Redesigning a minibinder for a DUF4198 domain-containing protein

The surface this binder covers is a stretch of beta sheet and its adjoining loops on a DUF4198 domain-containing protein from Acidobacteriota. It mixes exposed backbone, aromatic rings and charged side chains. The 87-residue minibinder meets it with a helix and a sheet of its own.

The target sequence: MIKRCLLLLSFVTLAAASNFHIDLYQPTIVNGTTLKPGEARLELKENKAVLKQGKTTVEALVKVENAREKFPYTTVGYKEANHQIKDICLAGTTTRLVFE

The starting binder: SDEFYAAIQEALLEALQEQGDDALELFDDLFEVIVEAVELRMEEDDEDEIYFDIQYDDDDYNITANIEVERDDGGVKITIDLDISNQ

Folding the sequences together gives this model.
Amino acid sequence: MIKRCLLLLSFVTLAAASNFHIDLYQPTIVNGTTLKPGEARLELKENKAVLKQGKTTVEALVKVENAREKFPYTTVGYKEANHQIKDICLAGTTTRLVFE
Amino acid sequence: SDEFYAAIQEALLEALQEQGDDALELFDDLFEVIVEAVELRMEEDDEDEIYFDIQYDDDDYNITANIEVERDDGGVKITIDLDISNQ
Repeated sequence: MIKRCLLLLSFVTLAAASNFHIDLYQPTIVNGTTLKPGEARLELKENKAVLKQGKTTVEALVKVENAREKFPYTTVGYKEANHQIKDICLAGTTTRLVFE
Repeated sequence: SDEFYAAIQEALLEALQEQGDDALELFDDLFEVIVEAVELRMEEDDEDEIYFDIQYDDDDYNITANIEVERDDGGVKITIDLDISNQ
């Protein structure tokens, strides 16, 4: 009779870096949809960013770039002074999301 | 460069003065944050005009900053607009 007590130290490493809190200072255009100033939640799924704000959900293709060092602060970059999103650098990660 | 730090200092002081005398106590913390953020953004972006927002939370305040960096042969110009709210 074989009984093994497996102490499963569950190393379920949920990628805690897949869901992010983003504060938008200004109206932000993502994939043709304008998000209002305020809190938004970002979920990263491979090369797709899903931004949720209240009842609004916007999906956009992104290029995921990795910096050499972690970003100390979240920043939201714009292509011009026209609210069109360019990229997001995510605090506590090396992840930069570049929007098409 | 000394020009870069001076440009940020000037823009941040102007933005804080618009918030009132009490906001000036945030200068040192915000200066450090903004310098680091602008340096990183200027390294990543070759364009003459760079636009971004930064999140910064204090124990007492939620602060966001809208930052515009304009650069040319004559130097760098920085514009900062702050939104400060109590927690």

Each round makes one or two swaps in the best design so far, called the parent, and compares the result with it. All structures and binding effects here are computational predictions, and it would take experiments to confirm them.

What happens with Q55->E and T64->L together? On the binder's first strand, Q55 lies against the target's I22, D23 and T74 and hydrogen bonds to the backbones of D23 and T74. On the second strand, T64 rests on the target's Y25. The pair is predicted to be strongly beneficial, and this design becomes the parent. E55 keeps the hydrogen bonds, though it loses I22 and sets a negative charge near D23. L64 reaches both D23 and Y25. Leucine may cover this patch better than the small, polar threonine, but neither swap is tested alone.

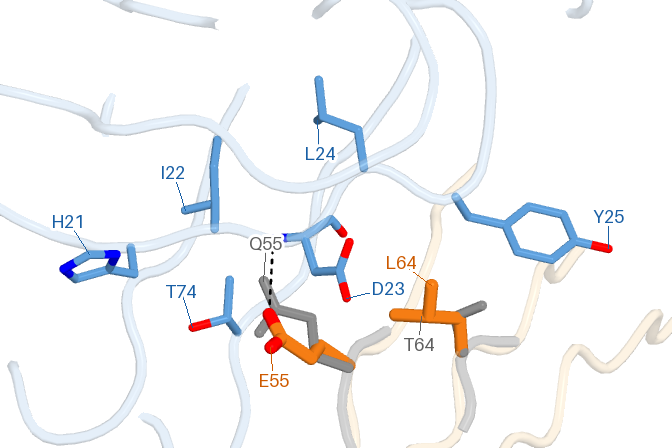
Q55->E and T64->L near the target's D23, Y25 and T74, with old side chains in gray, new ones in orange and target residues in blue. In every panel, a dashed line is a polar contact in that particular model; the description keeps to bonds found in a majority of the models.

How about Q19->V with N86->Q? These binder residues, in the first helix and third strand, have no steady contact with the target. The predicted effect is neutral, so the parent stays. The replacements make no lasting contact either, which probably explains the indifference.

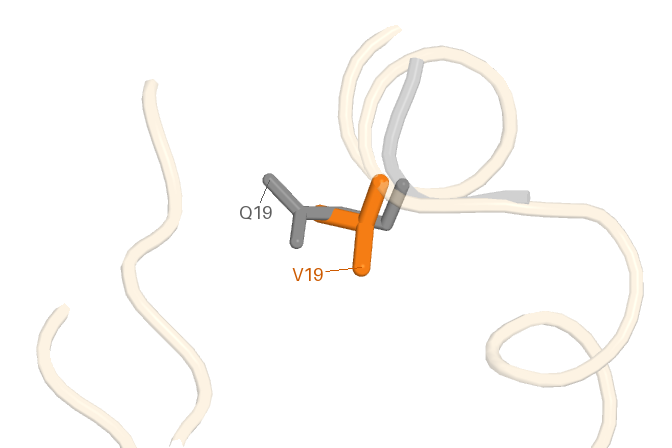
Q19->V, with no target residue close enough to draw.

What does reversing a charge with E25->K do? The binder's E25 is in its second helix and makes no regular contact with the target. The swap is predicted to be deleterious and is dropped. K25 also stays clear of the target, so the contacts do not explain the loss.

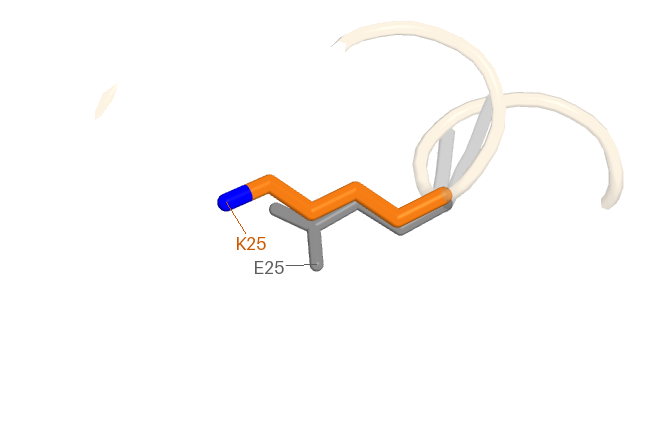
E25->K, with no target residue within drawing range.

What follows from L82->Q? On the binder's third strand, L82 only grazes the target's Y25. The prediction is strongly deleterious. Q82 grazes Y25 too, and the binder even gains contacts elsewhere, from R41 to the target's T75 backbone and from I54 to Y73. The cause may lie within the binder: if this leucine faces the core, a polar amide would be a poor substitute.

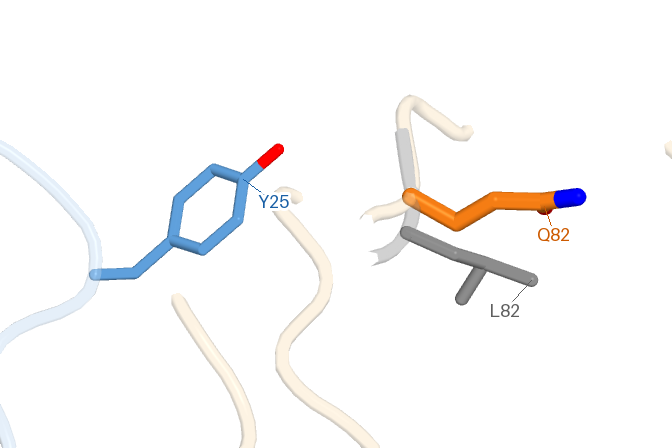
L82->Q beside the target's Y25.

How does the binder respond to V33->M and F52->W? V33, in the second helix, leans on the target's Y73, while F52, in the first strand, lies against T75. Together the swaps are predicted to be severely deleterious. The binder can no longer be placed on the target with confidence, so there are no new contacts to read. Both replacements are larger and may crowd a close fit, though either could be responsible.

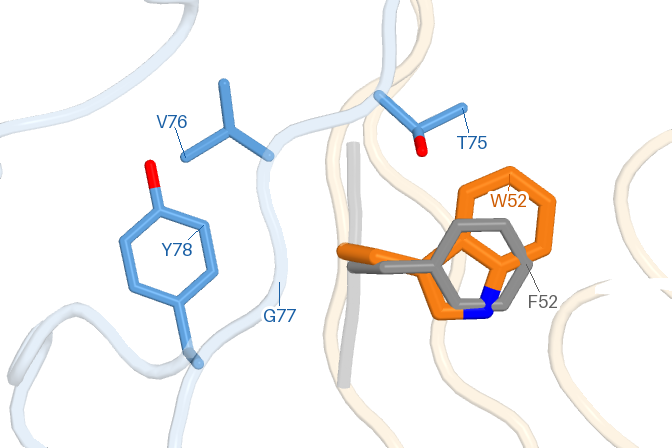
F52->W near the target's T75, V76, G77 and Y78.

What about D53->P in the first strand? The binder's D53 touches the target's Y25 and Q26, hydrogen bonds to Q26 and Y78, and pairs backbone to backbone with V76. This swap is predicted to be highly deleterious. P53 rests against Y25 and Y78 but makes none of those hydrogen bonds, and nearby E55 loses its bond to the D23 backbone. Proline has no backbone NH to donate and fits poorly in a strand, so it probably disrupts the pairing between the proteins.

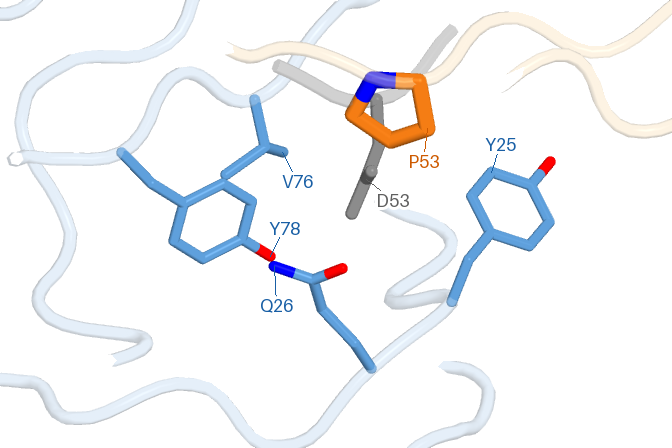
D53->P among the target's Y25, Q26, V76 and Y78.

Where do E55->R and D81->M lead? The binder's E55 hydrogen bonds to the backbones of the target's D23 and T74, close to the negative charge of D23. D81, on the binder's third strand, just brushes Y25. The combination comes out as strongly deleterious in the prediction, with no reliable binding arrangement. An arginine might seem a natural partner for D23, but it may be too long for this spot or unable to replace the glutamate's bonding. The methionine's share cannot be separated out.

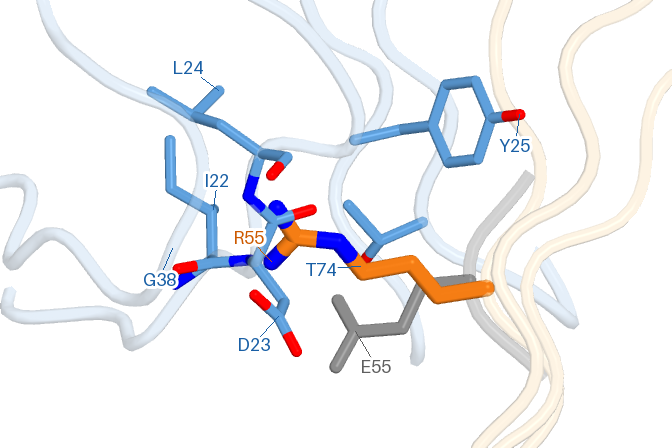
E55->R laid onto the parent's pose, near the target's I22, D23, Y25 and T74.

What comes of R41->F? From the binder's second helix, R41 hydrogen bonds to the target's T75 and forms a salt bridge with D87, although it also sits near the positive R96. A large deleterious effect is predicted, and the modelled complex becomes uncertain. Phenylalanine offers neither a charge nor a side-chain hydrogen bond donor, so the likely cause is the loss of a polar anchor.

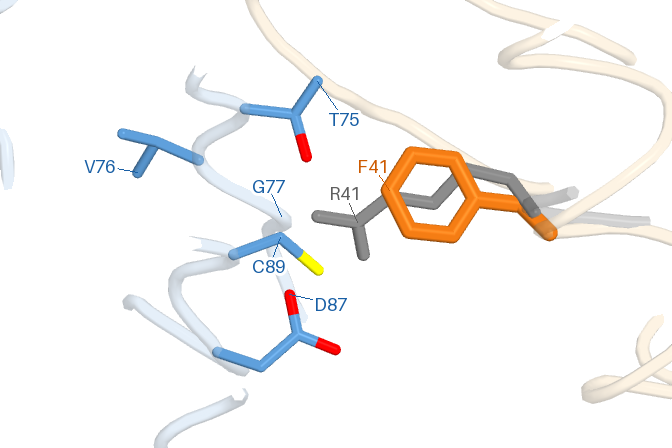
R41->F overlaid on the parent's pose, by the target's T75, D87 and C89.

How do Y51->F and L64->I fare? The binder's Y51 pairs its backbone with the target's Y78 and lies against E80 and A81, while L64 covers D23 and Y25. The pair is predicted to be sharply deleterious. F51 keeps the tyrosine's contacts, but I64 touches only Y25. Elsewhere, the binder's E44 loses its salt bridge to R96, D53 its hydrogen bond to Y78, and E55 its bond to the D23 backbone. Isoleucine branches closer to the backbone than leucine and may fit less well, though the missing tyrosine hydroxyl could also matter.

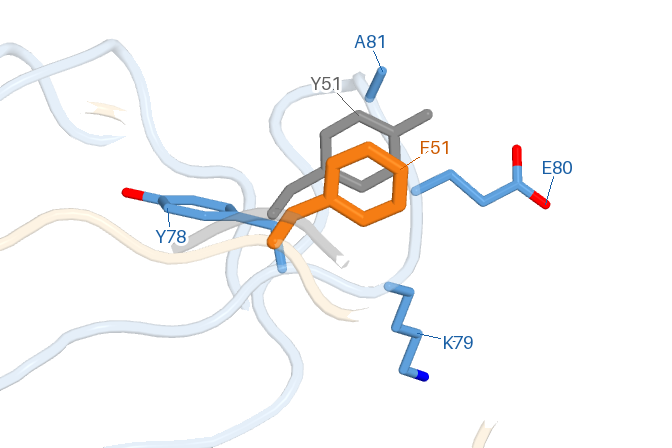
Y51->F alongside the target's Y78, K79, E80 and A81.

What does E55->Y do on its own? The binder's glutamate lies against the target's D23 and bonds to the backbones of D23 and T74. By prediction, the swap is strongly deleterious. Y55 makes only glancing contact with D23, and the hydrogen bonds are gone. Relieving the like-charge pairing evidently does not make up for that. Taken with the arginine result, this suggests a site suited to the size and bonding of glutamate or glutamine.

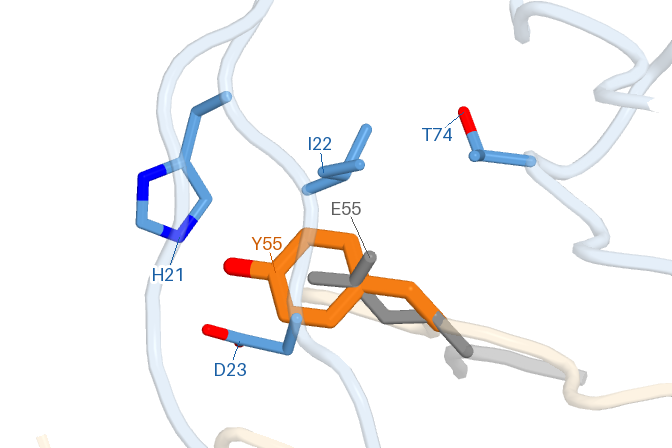
E55->Y near the target's H21, I22, D23 and T74.

What is the effect of L40->Y? In the binder's second helix, L40 has no consistent contact with the target. The swap is predicted to be beneficial, and the design takes over as the parent. Y40 settles against F71 in a target loop. The larger side chain probably spans a gap that leucine leaves open, adding aromatic contact. The gain comes even though the binder's E44 now sits near the like-charged E65 of the target.

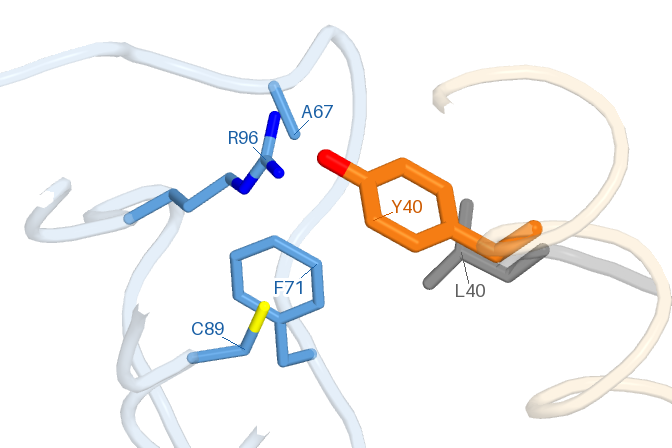
L40->Y with the target's A67, F71, C89 and R96.

And R41->V? The binder's arginine still bonds to the target's T75 and pairs with D87. Valine here is predicted to be severely deleterious, leaving no dependable placement for the binder. A small nonpolar residue thus fares as poorly as a large one, which points to the arginine's charge and hydrogen bonding as the features that count.

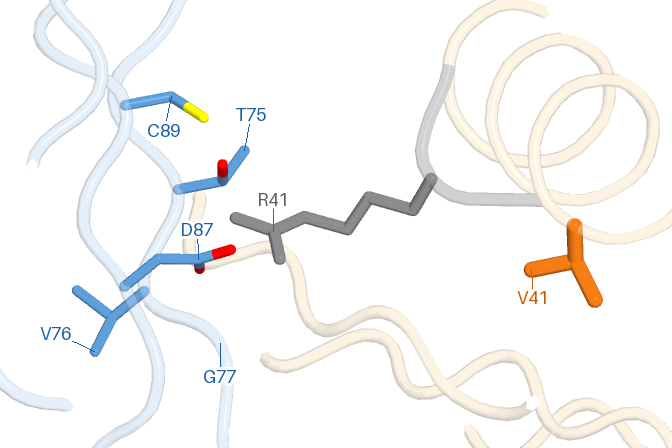
R41->V superimposed on the parent's pose, near the target's T75, D87 and C89.

What changes with N66->D? On the binder's second strand, N66 sits against the target's Y25. This swap is predicted to be neutral and is not carried forward. D66 keeps the Y25 contact and adds a hydrogen bond to Q26. The two side chains have nearly the same shape, and the new bond may do little more than replace one to water.

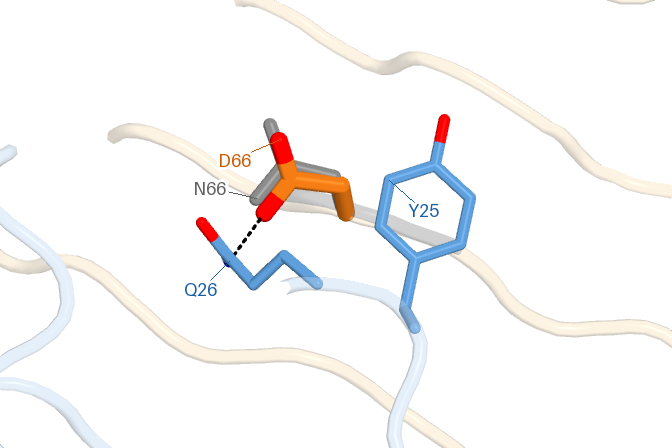
N66->D next to the target's Y25 and Q26.

What do E36->Y and D53->W do together? The binder's E36, in the second helix, lightly touches the target's P72. D53 contacts Y25, hydrogen bonds to Q26 and pairs with the V76 backbone. The predicted outcome is strongly deleterious. Both rings find partners: Y36 meets F71 and P72 and bonds to the E69 backbone, while W53 keeps the aspartate's partners and adds Y78. However, the binder's E55 loses its bonds to the D23 and T74 backbones, and E44 loses its salt bridge to R96. The added bulk, from either swap or both, may push the binder out of its best alignment.

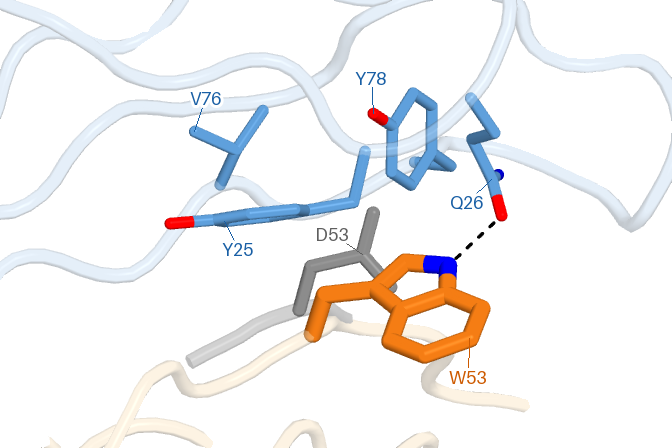
D53->W among the target's Y25, Q26, V76 and Y78.

How does N66->V compare with the parent? The binder's asparagine lies against the target's Y25. Valine is predicted to be deleterious. It still touches Y25, but the binder's D53 loses contact with that ring and E55 loses its bond to the D23 backbone. Since aspartate is tolerated, this position may prefer a small polar side chain to a branched nonpolar one.

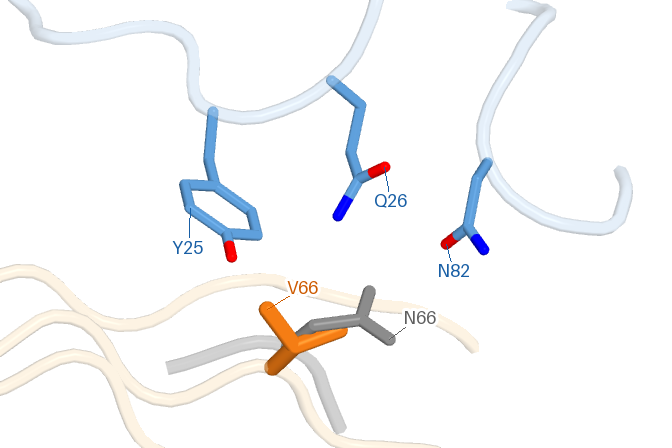
N66->V near the target's Y25, Q26 and N82.

What about N66->L combined with D81->I? Both binder residues lie by the target's Y25, N66 in steady contact and D81 at its fringe. The prediction is a large deleterious effect. L66 touches Y25 and Q26, while I81 remains marginal. The binder's D53 loses its hydrogen bond to Q26, and E44 its salt bridge to R96. Leucine may intrude on a polar spot, in keeping with the valine result, but the isoleucine could contribute too.

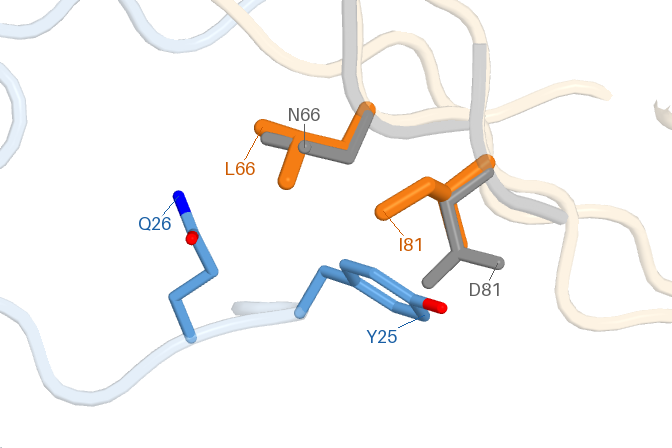
N66->L and D81->I beside the target's Y25 and Q26.

What happens with D83->L? On the binder's third strand, D83 lies against the target's Y25. A beneficial effect is predicted, and this design becomes the parent. L83 touches the same ring, and the binder's E44 is no longer close to the target's E65. A nonpolar side chain is plausibly a better cover for this part of the tyrosine than a carboxylate, which is costly to shield from water.

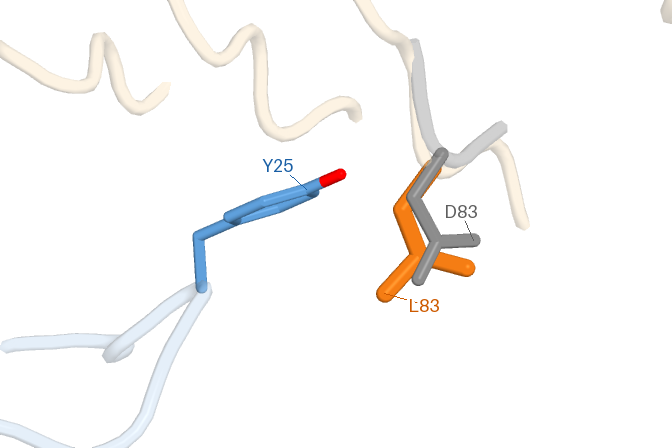
D83->L beside the target's Y25.

What do D21->P and L26->F bring? Both positions are in the binder's second helix, without steady target contact. The pair is predicted to be neutral, and the parent is unchanged. Neither new residue engages the target, and the proline may be tolerated because it falls near the start of the helix.

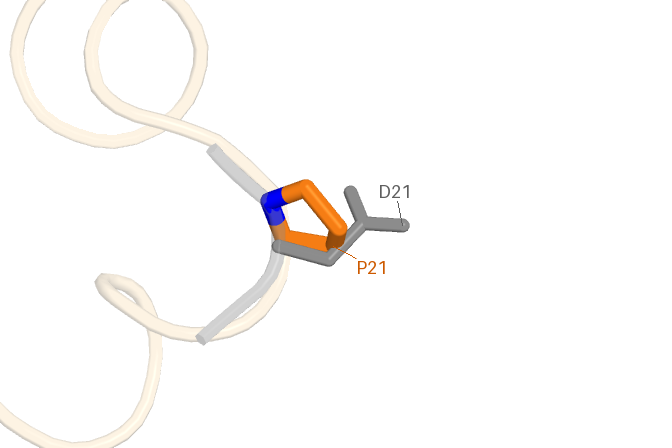
D21->P, with no target residue near enough to show.

The best design overall carries Q55->E, T64->L, L40->Y and D83->L. It is predicted to be a large improvement on the start, and its interface is modelled with confidence.

The final binder: SDEFYAAIQEALLEALQEQGDDALELFDDLFEVIVEAVEYRMEEDDEDEIYFDIEYDDDDYNILANIEVERDDGGVKITIDLLISNQ

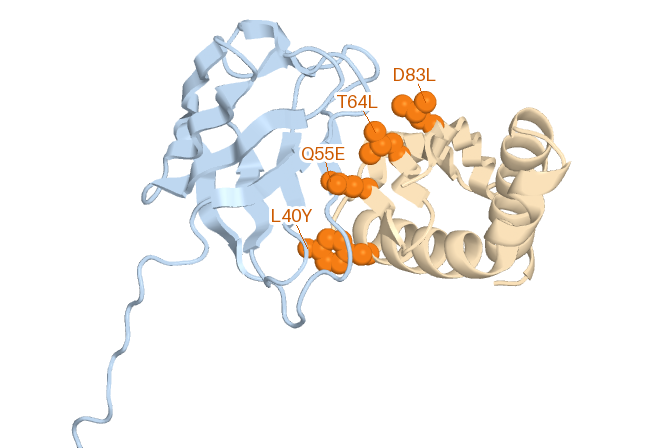
The whole final complex, with the target in pale blue, the binder in pale orange and the side chains that differ from the start as orange spheres.

The predictions favor a binder whose first strand pairs with the target's sheet, with positions 51, 53 and 55 bonding to the backbones of Y78, V76 and T74. The best design has tyrosine at 51, aspartate at 53 and glutamate at 55, the last also reaching the D23 backbone. Around the target's Y25, the favored arrangement is leucine at binder positions 64 and 83 and a small polar residue at 66.

From the helix, the predictions favor arginine at 41 for the target's T75 and D87, and tyrosine at 40 for F71. The binder's V33 rests on Y73, while its acidic E44, D45 and E47 form salt bridges with the target's basic K86 and R96.

They disfavor proline in the pairing strand, tyrosine at 55, nonpolar replacements at 41 and 66, glutamine at 82 and lysine at 25. Larger residues at 33, 36, 52 and 53, arginine at 55, nonpolar residues at 81, and the modest changes to phenylalanine at 51 and isoleucine at 64 are also suspect, though each is seen only alongside another swap. Across these designs, added contact tends not to pay when it comes at the cost of the existing hydrogen bonds and salt bridges.